Designing a minibinder for an Alistipes helical bundle

The target is a four-helix bundle protein from Alistipes sp. Its binding site is a helical surface where nonpolar side chains lie among charged ones.

Target sequence: MALTEQLPIYRCALRLTAQVAPLIRNFSKHYKYSLGGRLLDLCLDLPELIFDANSHYDKVPYLEELLRRLQRLRMLFNVCLDQRELSERQYAPVAMTLDEIGRQATAWRDKFGRESRQRAEQRAAYVESRIEQIVREMVAERLDGLGETDRDKQ

Starting binder, 75 residues: SIYGRILDKAVEYQEAVQAGEPAEEILREIRELMREARKNPGKPKIRILYDVVKEMMPGSEVVEVLEEAEAELSQ

All structures and effects on binding described here are computed, and none is measured. At the start, the binder's first helix sets Asp8, Glu12 and Glu15 around the target's Arg25, while its third helix meets the target's Leu14, Thr17, Pro47 and Glu48. Each candidate is made from, and compared with, the working design, meaning the best so far.

1. What follows from P44R, in the binder's third helix? Prediction: affinity increases greatly. Proline only grazes the target's Glu48, whereas the long, positive arginine lies against target Glu48 and Phe51 and forms a salt bridge with target Asp52. The binder's Ile48 also gains contact with that phenylalanine. Reach and charge probably both suit this acidic patch, and P44R enters the working design.

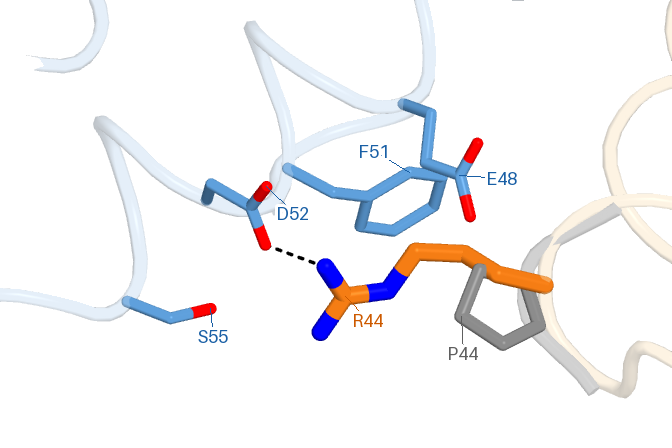
P44R is shown with the old side chain gray, the new one orange, and target Glu48, Phe51, Asp52 and Ser55 blue. Dashes in these pictures mark polar contacts in a single prediction; a bond that most other predictions lack is treated as absent in the text.

2. What about Y3L in the first helix with L49Y in the third? Prediction: affinity decreases sharply. Binder position 3 loses its faint contact with target Leu44, while Tyr49 rests on that residue as leucine does. Some contacts appear elsewhere, but the binder's Ser1 loses its hydrogen bonds to target Asp41. The bulkier ring may shift the fit, though neither replacement is tested alone.

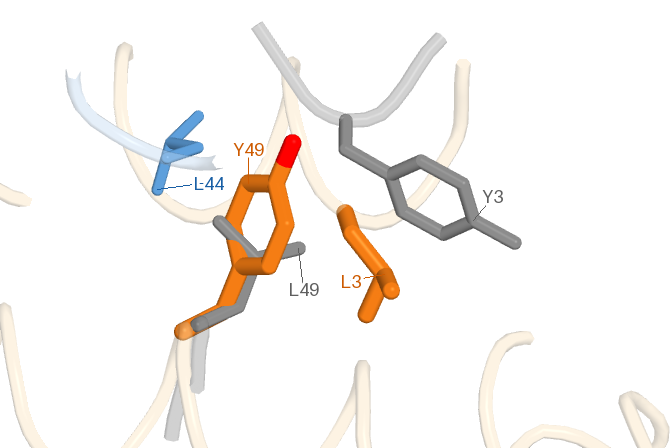
L49Y and Y3L appear with target Leu44.

3. How does Y3F fare when paired with R44A? Prediction: a large decrease in affinity. Phenylalanine, like tyrosine, merely brushes target Leu44. Alanine gives up the salt bridge to target Asp52, and both it and binder Ile48 lack the former packing against target Phe51. Removing arginine looks the likelier cause, although two residues change.

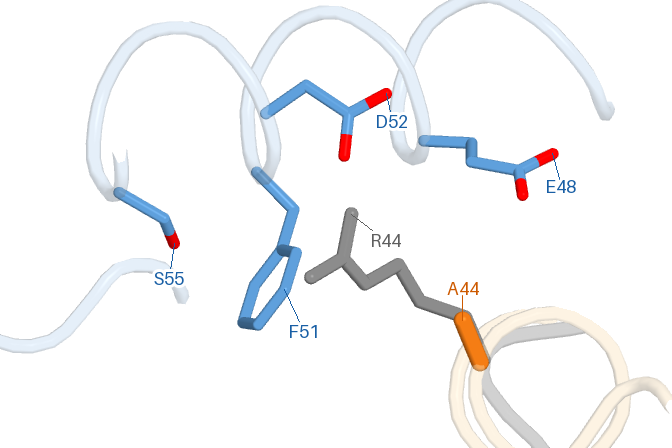
R44A is drawn beside target Glu48, Phe51, Asp52 and Ser55.

4. What if E55S in the third helix accompanies A71E in the fourth? Prediction: affinity increases. The binder's Glu55 forms a salt bridge with target Arg11, but serine only skims target Ala18. Neither residue at binder position 71 holds a lasting target contact. The contacts do not explain the gain, and both replacements are carried forward without separate credit.

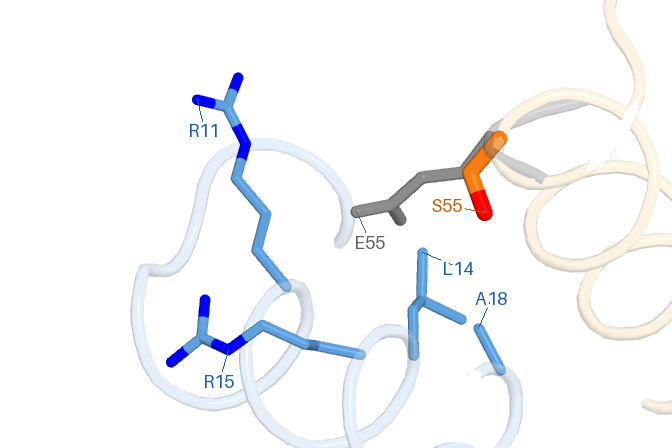
E55S is seen with target Arg11, Leu14, Arg15 and Ala18.

5. What comes of L7Q in the first helix plus R44I? Prediction: affinity decreases greatly. This candidate cannot be placed reliably, so its contacts are unknown. In the working design, Leu7 covers target Ala21 and Leu44, and Arg44 now adds a hydrogen bond to target Ser55. Glutamine plausibly suits the nonpolar patch poorly, and isoleucine cannot supply arginine's polar bonds.

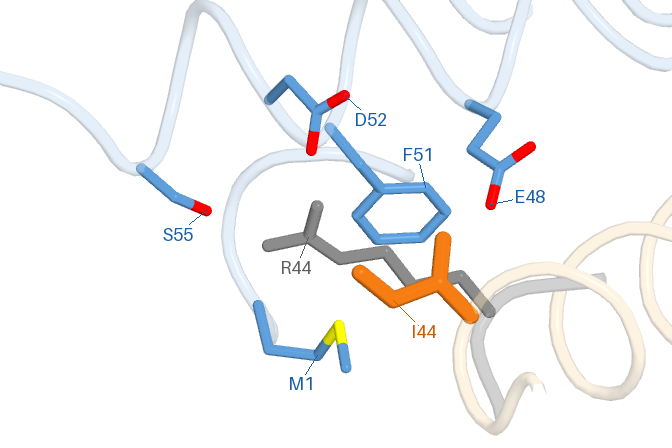
R44I, laid onto the earlier design's pose, appears with target Glu48, Phe51, Asp52 and Ser55.

6. What does the longer side chain of S55M do in the third helix? Prediction: affinity is essentially unchanged. Where serine hardly reaches target Ala18, methionine settles against target Leu14 and Arg15. Extra contact here apparently brings little net benefit, so the working design retains serine.

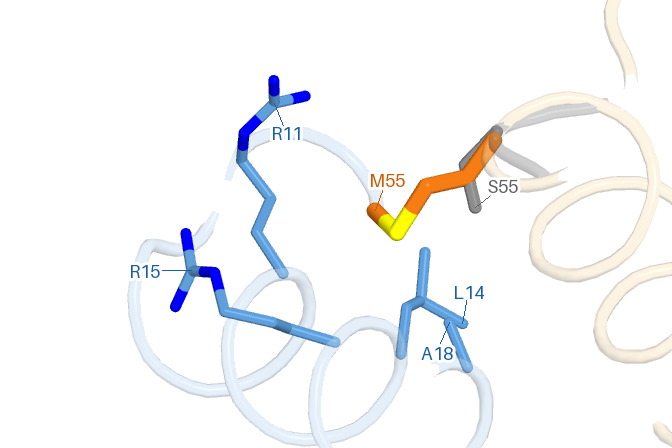
S55M is shown near target Arg11, Leu14, Arg15 and Ala18.

7. How do R44E and M56T, at opposite ends of the third helix, act together? Prediction: a steep decrease in affinity, with no dependable binding arrangement. Glutamate would put negative charge where arginine meets the target's acidic Glu48 and Asp52. Threonine may be too short to reproduce methionine's contacts with target Ala18 and Pro22. Either could contribute.

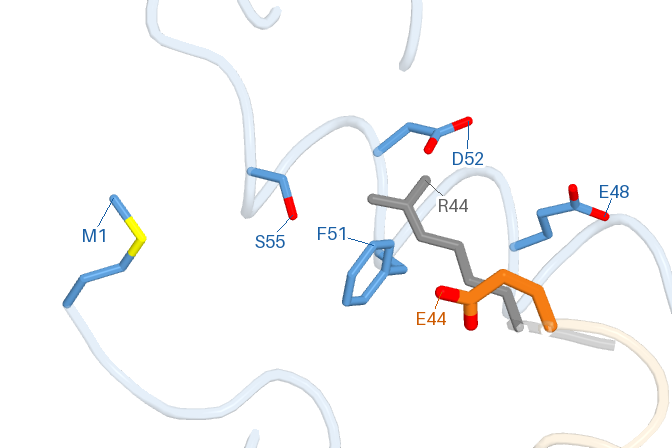
R44E is drawn with target Glu48, Phe51, Asp52 and Ser55.

8. What happens with K45N, also in the third helix? Prediction: affinity decreases. Lysine lies along target Leu44 and Glu48 and forms salt bridges with target Asp45 and Glu48. The shorter, neutral asparagine keeps only a glancing contact with that glutamate, and binder Leu49 loses its packing on target Leu44. This acidic stretch seems to favor a second long, positive side chain.

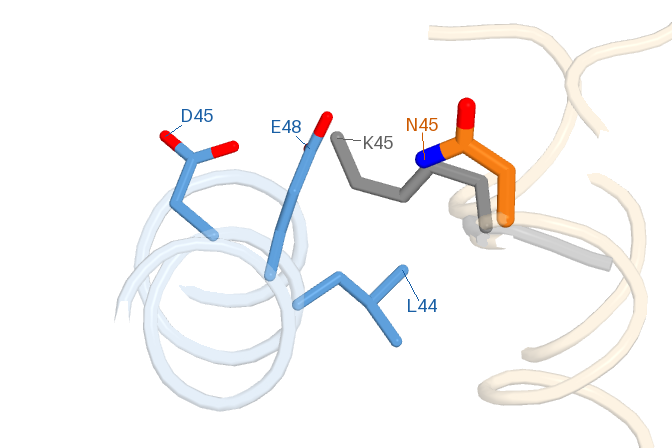
K45N appears beside target Leu44, Asp45 and Glu48.

9. And I48K, one turn further along? Prediction: affinity decreases by a wide margin. Isoleucine nestles against target Pro47, Glu48 and Phe51, while the lysine candidate's placement is too uncertain to read. Despite the nearby glutamate, this spot probably calls for nonpolar packing, since burying a charge means stripping away its water.

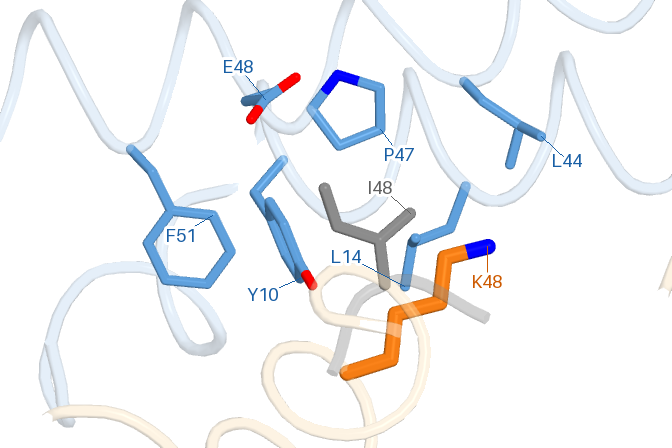
I48K, laid onto the earlier design's pose, is shown among target Tyr10, Leu14, Leu44, Pro47, Glu48 and Phe51.

10. What do two aromatic replacements, L49F and D51Y, bring to the third helix? Prediction: a large decrease in affinity, and no trustworthy pose. In the working design, Leu49 touches target Leu44, while Asp51 contacts target Leu14 and hydrogen-bonds to target Tyr10. The rings may crowd the interface or disrupt that bond, but their effects cannot be separated.

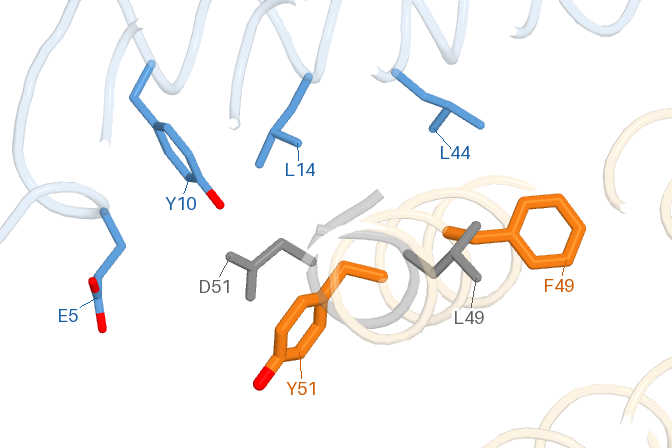
D51Y and L49F are seen with target Glu5, Tyr10, Leu14 and Leu44.

11. Turning to the first helix, how about G4Y with E15K? Prediction: affinity decreases substantially. Glycine makes only faint contacts, whereas tyrosine presses against target Tyr33 and Leu40. Lysine loses glutamate's salt bridge to target Arg25. Binder Leu7 also parts from target Leu44, and binder Arg44 loses its bond to target Ser55. Added bulk and repulsion between like charges could both be involved.

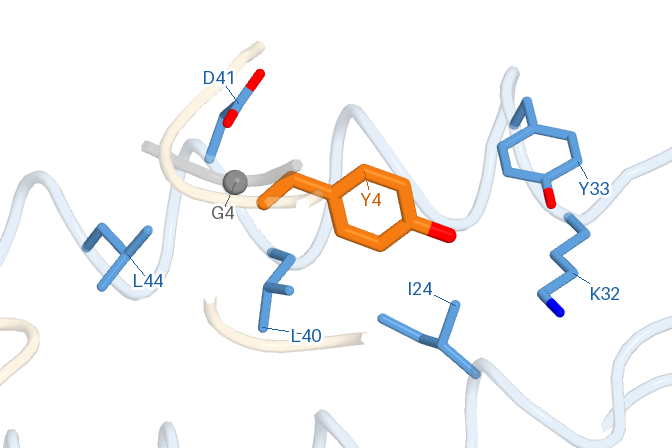
G4Y is drawn among target Ile24, Lys32, Tyr33, Leu40, Asp41 and Leu44.

12. What does E15Y do on its own? Prediction: affinity decreases. Tyrosine still lies against the target's Arg25, but glutamate's salt bridge to it is gone. Because the packing survives, the negative charge appears to be what matters at this first-helix position.

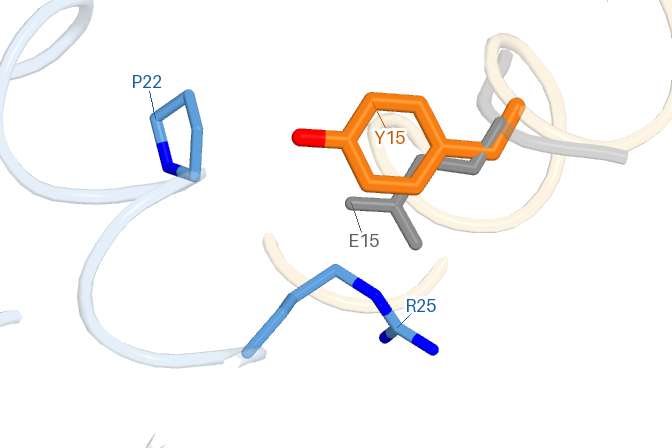
E15Y appears with target Pro22 and Arg25.

13. Back in the third helix, what is the effect of R47Y? Prediction: a decrease in affinity. Tyrosine keeps contact with target Glu5, exchanges arginine's salt bridge for a hydrogen bond, and reaches target Phe51. Meanwhile, binder Arg44 loses its hydrogen bond to target Ser55. The new aromatic contact seemingly fails to repay those losses.

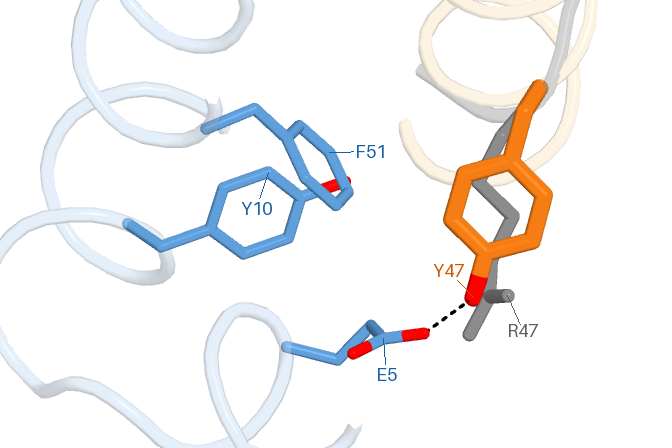
R47Y is shown beside target Glu5, Tyr10 and Phe51.

14. How does the same helix respond to V52T? Prediction: affinity decreases. Valine touches target Leu14 and Thr17, but threonine retains only the latter contact. The two are similar in shape, with a hydroxyl replacing a methyl, which suggests that the target's leucine needs a fully nonpolar partner here.

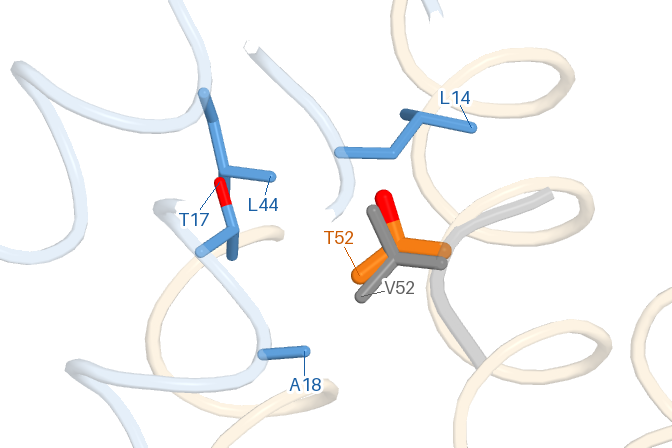
V52T is seen among target Leu14, Thr17, Ala18 and Leu44.

15. What about E24A, in the second helix? Prediction: affinity stays about level. Neither glutamate nor alanine engages the target consistently, which probably explains why removing this charge matters so little. The replacement is not kept.

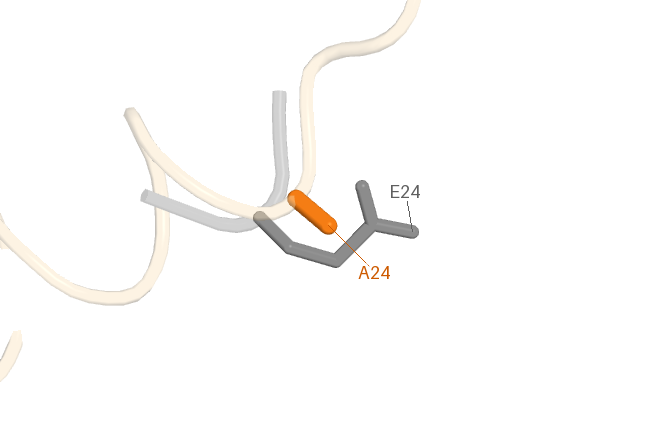
E24A is shown with no target residue near enough to draw.

16. What results from combining E15D with R47E? Prediction: affinity decreases. The shorter aspartate preserves the salt bridge to target Arg25 but not the packing. Binder Glu47 loses arginine's pairing with target Glu5 and only brushes target Phe51, and binder Arg44 no longer bonds to target Ser55. Charge reversal is a plausible cause, though the shortening may contribute.

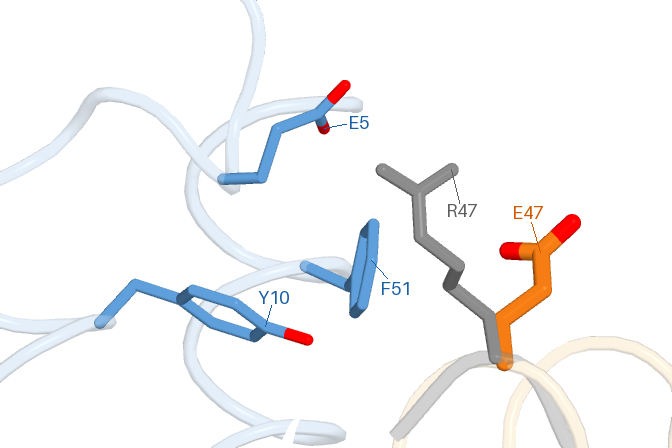
R47E is drawn with target Glu5, Tyr10 and Phe51.

The best design overall is candidate 4, which carries P44R, E55S and A71E. Its predicted affinity is far above that of the start, and its interface is modelled with confidence.

Final sequence: SIYGRILDKAVEYQEAVQAGEPAEEILREIRELMREARKNPGKRKIRILYDVVKSMMPGSEVVEVLEEAEEELSQ

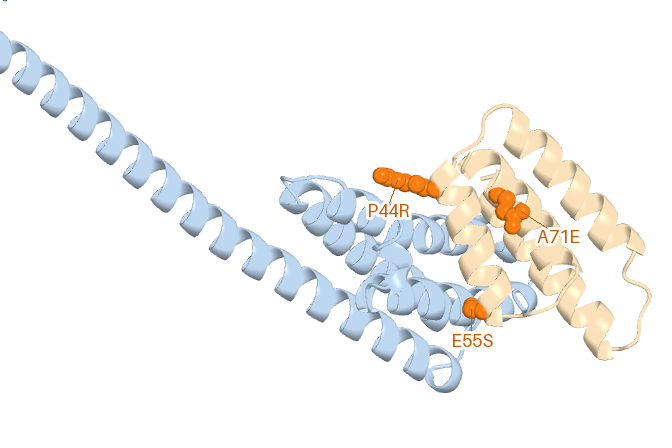
The whole final complex shows the target in pale blue and the binder in pale orange, with the side chains of P44R, E55S and A71E as orange spheres.

What, then, does this target want from a binder? The predictions favor long, positive side chains along the binder's third helix: Arg44 at target Glu48, Phe51 and Asp52, Lys45 at target Asp45 and Glu48, and Arg47 at target Glu5. Alongside these, they favor nonpolar packing by binder Ile48 and Val52, and in the first helix an acidic Glu15 facing target Arg25. The binder's nonpolar Leu7, Leu49 and Met56 and its hydrogen-bonding Asp51 also look worth keeping, though they are tested only in pairs. Binder positions 24 and 55 appear more tolerant.

The predictions argue against removing or reversing the charges at binder positions 15, 44, 45 and 47, and against polar side chains at 48 and 52. Less certainly, they discourage aromatic bulk at binder positions 4, 49 and 51.